# Mutating a nanobody against an SseB N-terminal domain protein

The surface this nanobody covers combines strands, a short stretch of helix and several loops, with hydrophobic side chains lying among charged ones. It belongs to an SseB protein N-terminal domain-containing protein from Actinomycetes.

Target sequence: MNLAELVDRTSVDTLDHLERQTTIPVVDGLQAQGDLIVIPLSMTGLPVGETANREVPPEGVHLIAGANGRNPHVLVADPHTCRWAPGEFYLALVENTGPVYLLHPEHGGTGIAPGRWIVRRQFDATGPVAD

Starting nanobody: EVQLVESGGGVVQPGGSLRLSCAASGFTLSSENMYWYRQAAGIERELIAAIAKNGRTYYVDSVKGRFTISRDNSENTMYLQMNSLRAEDTGLYYCARDNVSGRVESVDDFYIWGQGTLVTVSS

This is the structural model for those sequences.
């Protein structure tokens, strides 16, 4: 999957300098994209009792709309390869059987290997701040 | 500077009770998600209880019904009331807060930790 394909699925425009045709790397481990951190669930010590019960639609899921809706972080997956859920202590629990992608207008795309992950924001994920 | 200081640990017999305290400085405790972890000898730290900003609480099954997390915003302090203590509750108890600095070198960098307070449950 490349950045052009992610833009096509989501209709989220990205900065012009970002490379669009190179295959997006898929990372198996801890990674960051802007203000988001993707963490293997096993690293957090969180119990596995929560259930990722939501589908990811073809156009992706906006995990964050950004200030005034301008800088979303969008989770993108092929059909039936990813389930997710929001949580009180994280932005998303993600369980995927194939690569999934996190897209941002300014940071481009990053790939998440199959596994069980949490996504959290540097600032709490309880909702948009007035600023 | 953000700091967390645990206290209230000690030696207690099975079936006994202890109340742990986590005094916070450098931030408003009720503005953050807060956690209690414990570490028995030779194993990794485990989450046991949490309290969200909105006051919602979470407990792992092994302590549910025996432990109660709470906070006192006027004292900027979180508490863990531990009742019906068992030998398997022995360990070093830490309070923790989400680390929002974005500097990550290891898994422990996801949290800001206190120094720990020791709880020993022995007959």
């Amino acid at each position: 999957m490349n950045l052009a394909e992610l833009v096509d699925r989501t209709s989220v425009d990205t900065l012009d300098h970002l490379e669009r045709q190179t295959t997006i790397p898929v990372v198996d481990g801890l990674q960051a994209q802007g203000d988001l951190i993707v963490i293997p669930l096993s690293m957090t010590g969180l119990p596995v009792g929560e259930t990722a019960n939501r589908e990811v639609p073809p156009e992706g899921v906006h995990l964050i709309a950004g200030a005034n809706g301008r800088n979303p972080h969008v989770l993108v997956a092929d059909p039936h390869t990813c389930r997710w859920a929001p949580g009180e202590f994280y932005l998303a629990l993600v369980e995927n059987t194939g690569p999934v992608y996190l897209l941002h207008p300014e940071h481009g795309g990053t790939g998440i290997a199959p596994g069980r992950w949490i996504v959290r924001r540097q600032f709490d994920a309880t909702g948009p701040v007035a600023d | 500077e953000v700091q967390l200081v645990e206290s209230g640990g000690g030696v207690v017999q099975p079936g006994g009770s202890l109340r742990l305290s986590c005094a916070a400085s450098g931030f408003t405790l009720s503005s953050e998600n807060m956690y209690w972890y414990r570490q028995a000898a030779g194993i990794e730290r485990e989450l046991i209880a949490a309290i969200a900003k909105n006051g919602r609480t979470y407990y792992v099954d092994s302590v549910k019904g025996r432990f109660t997390i709470s906070r006192d915003n006027s004292e900027n302090t979180m508490y863990l009331q531990m009742n019906s203590l068992r030998a398997e509750d022995t360990g070093l108890y830490y309070c923790a807060r989400d680390n929002v600095s974005g500097r990550v070198e290891s898994v422990d960098d996801f949290y800001i930790w206190g120094q720990g307070t020791l709880v020993t449950v022995s007959s």

Numbering runs sequentially along each chain, without an antibody scheme. At the start, the binder's CDR1 and CDR2 loops gather around target E88 and F89, its framework meets T44, L46 and P47, and CDR3 reaches I39, M43, R120 and Q122.

Each variant is compared with the parent sequence, the best design up to that point. All structures and binding effects are computed estimates that await experimental testing.

## S101->F

Predicted affinity is essentially unchanged by S101->F in CDR3. Serine only grazes target Q122, whereas phenylalanine rests against it and adds a hydrogen bond between its backbone and that of target F123. The extra contact brings no clear benefit, so S101 stays.

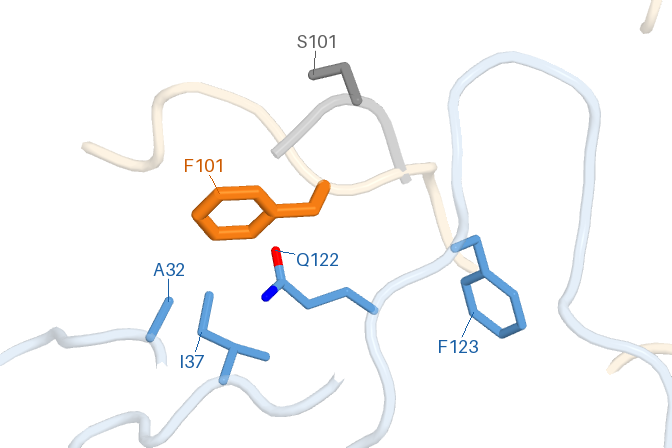
S101->F near target Q122 and F123, with the old side chain gray, the new one orange and target residues blue. Throughout, dashed lines are the polar contacts of just the one model drawn; only those that persist from model to model count as bonds in the text.

## I51->T

The CDR2 mutation I51->T leaves the modelled interaction about as strong as before. Both side chains merely brush target F89, suggesting a peripheral position. Binder V104 gains contact with target I37, but the parent sequence stands.

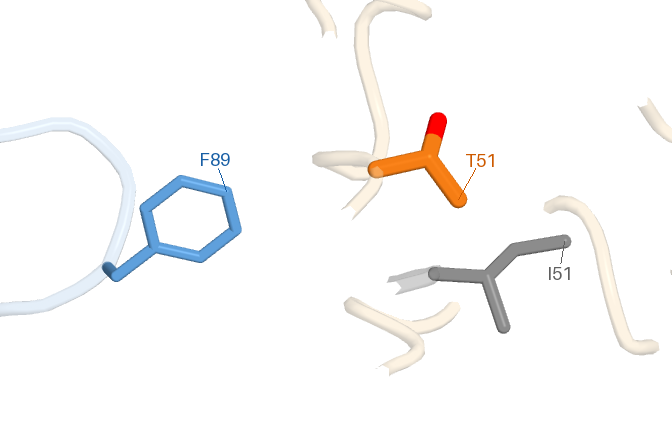
I51->T beside target F89.

## G102->Y

With G102->Y in CDR3, predicted affinity holds steady. Glycine has no consistent partner, while tyrosine lies against target Q122 and F123, and binder V104 again meets target I37. The mutation is not kept.

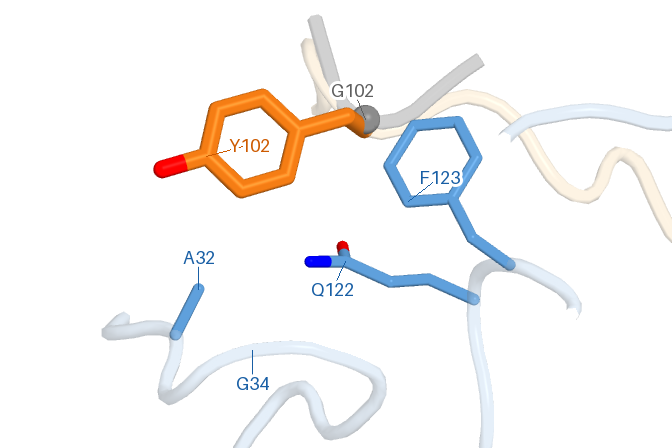
G102->Y with target Q122 and F123.

## G102->I

G102->I is expected to make little difference to affinity. Isoleucine reaches target Q122, yet neither a branched nor an aromatic side chain improves on glycine, which remains.

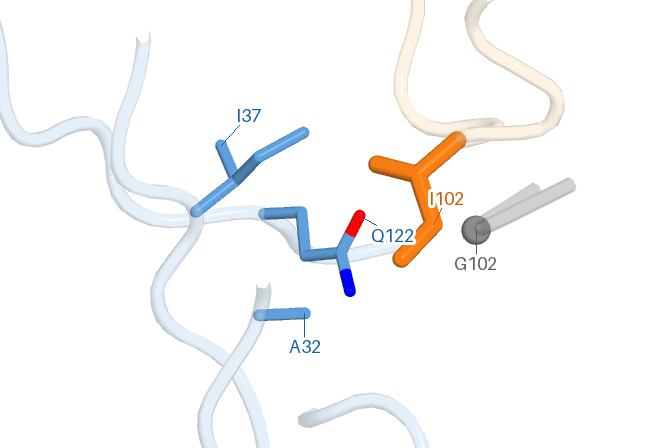
G102->I near target A32, I37 and Q122.

## Y58->F

The modelled interaction keeps its strength after Y58->F in CDR2. Either ring sits against target P47, so the hydroxyl appears dispensable. The parent sequence is retained.

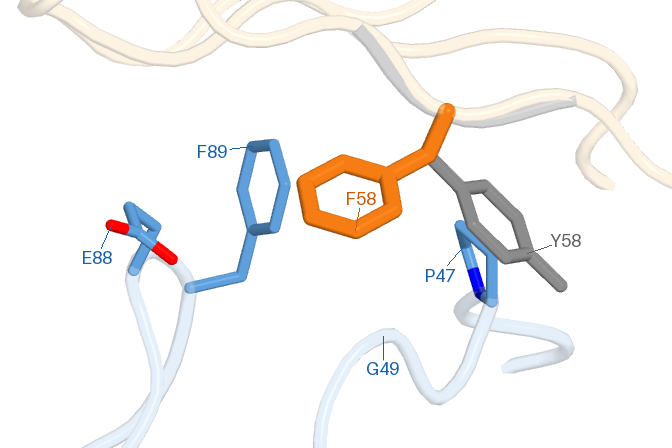
Y58->F near target P47 and F89, with the old binder overlaid on the new pose.

## F110->L

Predicted affinity increases with F110->L in CDR3. Leucine preserves phenylalanine's contact with target I39 and also engages R120, through side-chain contact and a hydrogen bond from the binder backbone. Elsewhere, binder N33 gains a hydrogen bond to the backbone of target E88, and binder V104 meets I37.

A smaller hydrophobic side chain may let the loop settle more closely against the target's strands. L110 joins the parent sequence.

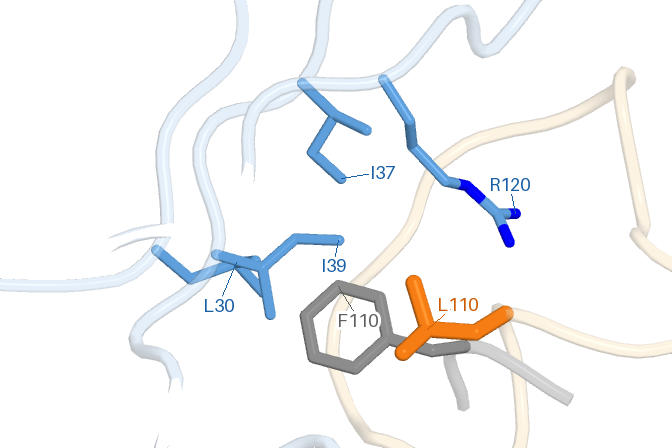
F110->L among target L30, I37, I39 and R120.

## N33->L

N33->L in CDR1 is expected to reduce affinity sharply. Asparagine touches target F89 and hydrogen-bonds to the E88 backbone. Leucine is similar in size, but its side chain cannot form that bond, which may explain why the variant has no reliably predicted binding arrangement. N33 stays.

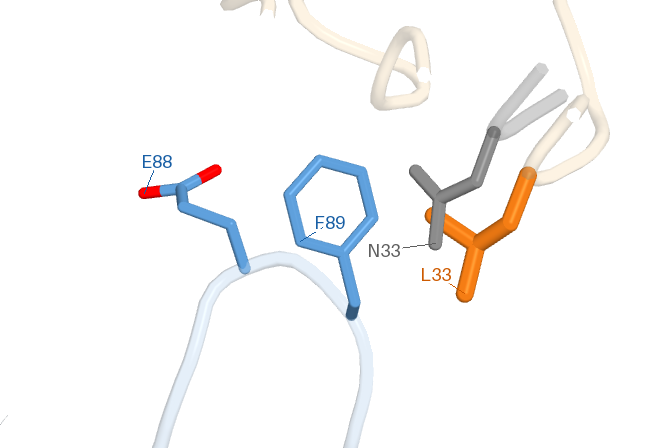
N33->L beside target E88 and F89.

## N33->Y

The modelled interaction gets much weaker with N33->Y. The binder's placement becomes uncertain, so new contacts cannot be read. Tyrosine can form hydrogen bonds, but its hydroxyl probably lies too far out to replace the short amide. The variant is dropped.

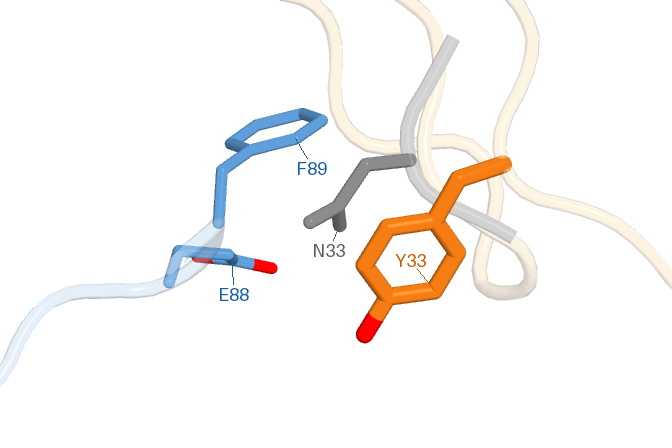
N33->Y with target E88 and F89.

## N33->F

For N33->F, predicted affinity decreases steeply. An aromatic partner for target F89 sounds plausible, but no dependable complex emerges. Together, the replacements suggest that this spot needs a compact polar group, and asparagine remains.

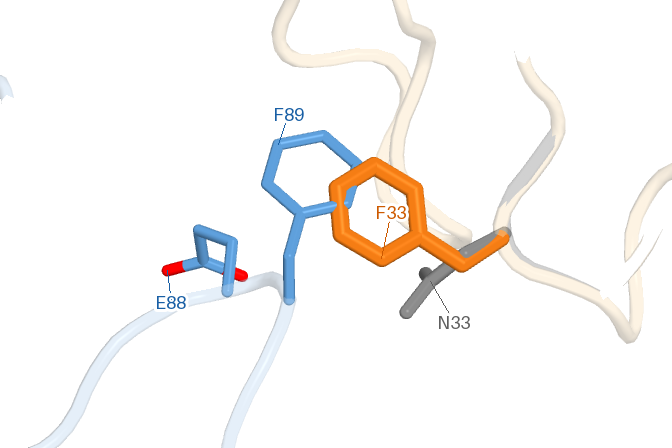
N33->F near target E88 and F89, with the variant overlaid on the earlier design's pose.

## L110->Y

Back in CDR3, L110->Y makes the modelled interaction far weaker. Leucine's fit against target I39 and R120 gives way to an uncertain arrangement. Phenylalanine was accommodated here, though less well than leucine, so the added hydroxyl may compound the bulk by crowding a largely hydrophobic site. L110 is kept.

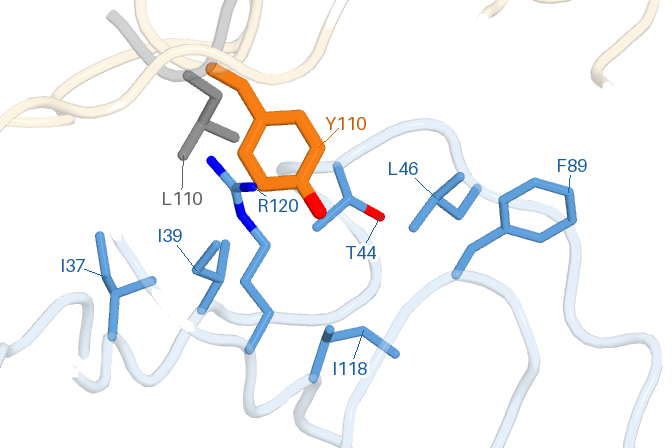
L110->Y among target I37, I39, L46, F89 and R120.

## R56->N

R56->N in CDR2 has no appreciable effect on predicted affinity. Asparagine maintains arginine's contact with target E88 and adds a hydrogen bond to it. Binder V100 gains contact with target D124, while binder Y37 loses its hydrogen bond to the target T44 backbone. These changes may offset each other, and R56 stays.

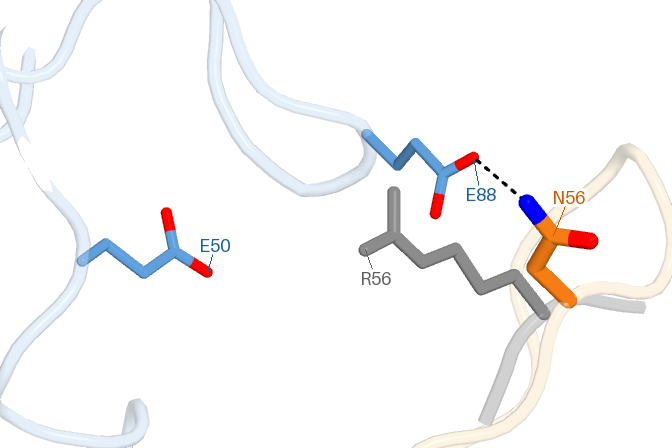
R56->N with target E50 and E88.

## V104->I

Expected affinity stays level with V104->I in CDR3. Valine touches target L30 and I37, while the longer isoleucine touches I37 and Q122. This looks like an even trade, and the parent sequence is unchanged.

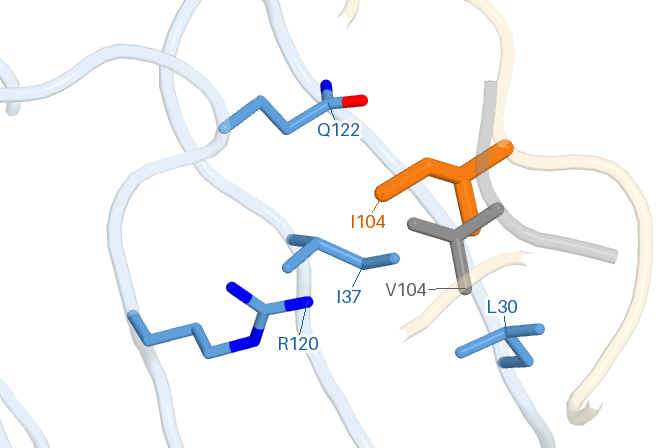
V104->I near target L30, I37 and Q122.

## V100->F

The CDR3 mutation V100->F is expected to enhance affinity. In the parent sequence, valine interacts through a main-chain hydrogen bond with target F123. Phenylalanine spreads across target R120, R121, F123 and D124, where a strand runs into a loop.

A broad ring can cover both aromatic surface and the nonpolar parts of charged residues. That apparently outweighs the loss of binder D98's salt bridge to R120 and binder V104's contact with L30. F100 is carried forward.

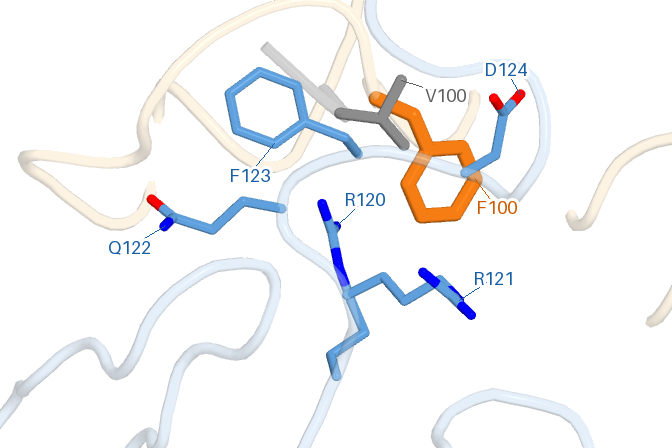
V100->F along target R120 through D124.

## N54->G

Predicted affinity hardly moves with N54->G in CDR2. Asparagine's hydrogen bond to target E88 disappears, leaving only a glancing contact. The bond may be worth little because water competes for the same groups. N54 remains.

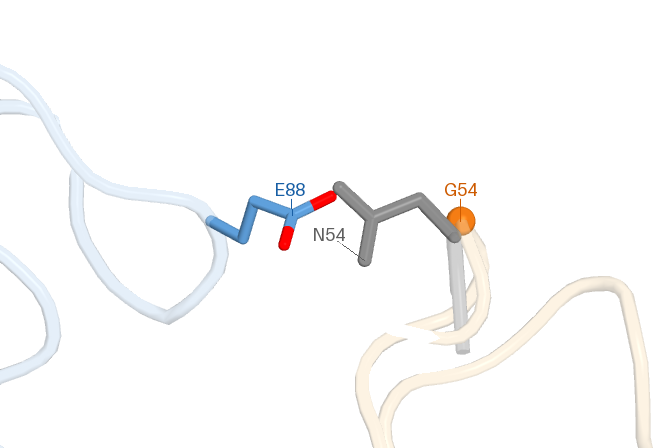
N54->G beside target E88.

## F100->G

F100->G causes a large decrease in predicted affinity. Without the ring, this CDR3 position only skims target Q122, F123 and D124, and the return of binder D98's salt bridge to R120 does not compensate. Lost surface coverage is a likely cause, perhaps along with a floppier loop. F100 stays.

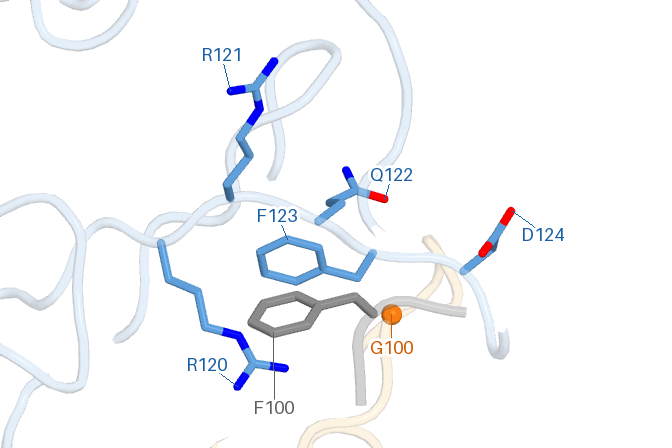
F100->G alongside target R120 through D124.

## Y58->V

The modelled interaction gets stronger with Y58->V in CDR2. Valine touches target P47 and F89, just as tyrosine does in the parent sequence, and binder D98 regains its salt bridge to target R120. A compact branched group may fit these loops better than a ring, though the local contacts do not explain the gain. V58 is adopted.

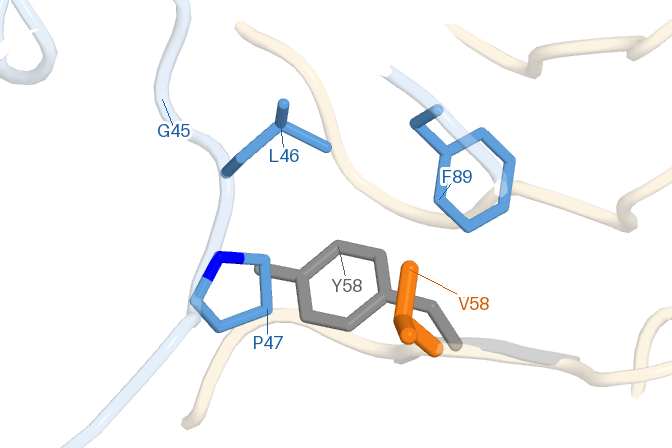
Y58->V near target L46, P47 and F89.

## The resulting design

The best design combines F110->L, V100->F and Y58->V. Its predicted affinity is far higher than the starting nanobody's, and its interface is modelled with confidence.

Final nanobody: EVQLVESGGGVVQPGGSLRLSCAASGFTLSSENMYWYRQAAGIERELIAAIAKNGRTVYVDSVKGRFTISRDNSENTMYLQMNSLRAEDTGLYYCARDNFSGRVESVDDLYIWGQGTLVTVSS

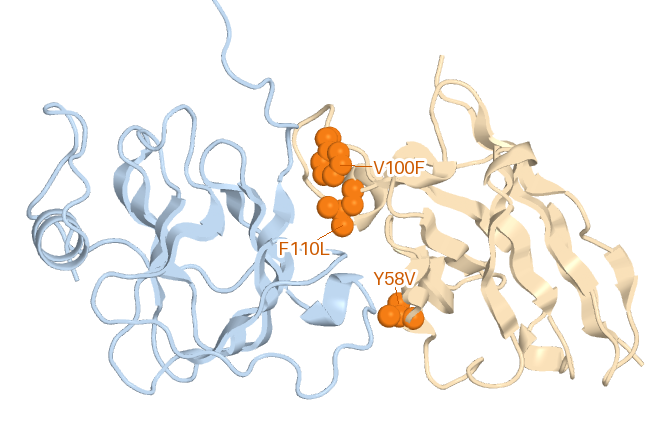
The final complex, with the target pale blue, the binder pale orange and side chains that differ from the start as orange spheres.

## What this target wants from a binder

Along the target's strands and adjoining loop, the predictions favor a broad aromatic side chain at binder position 100, covering R120 through D124, and a medium aliphatic one at 110, against I39 and R120. Binder D98 and N99 add polar links to R120, while V104 and V107 cover target I37 and M43.

Around target E88 and F89, they favor asparagine at binder position 33, bonded to the E88 backbone, and a compact hydrophobic residue at 58, against P47 and F89. Binder Y35, A50 and A52 also surround F89, though no variant tests them.

The changes to avoid are hydrophobic or aromatic replacements at binder position 33, tyrosine at 110 and glycine at 100. Extra contact from 101 or 102 brings no clear predicted gain, so matching side-chain size and polarity to each site appears to matter more than adding bulk.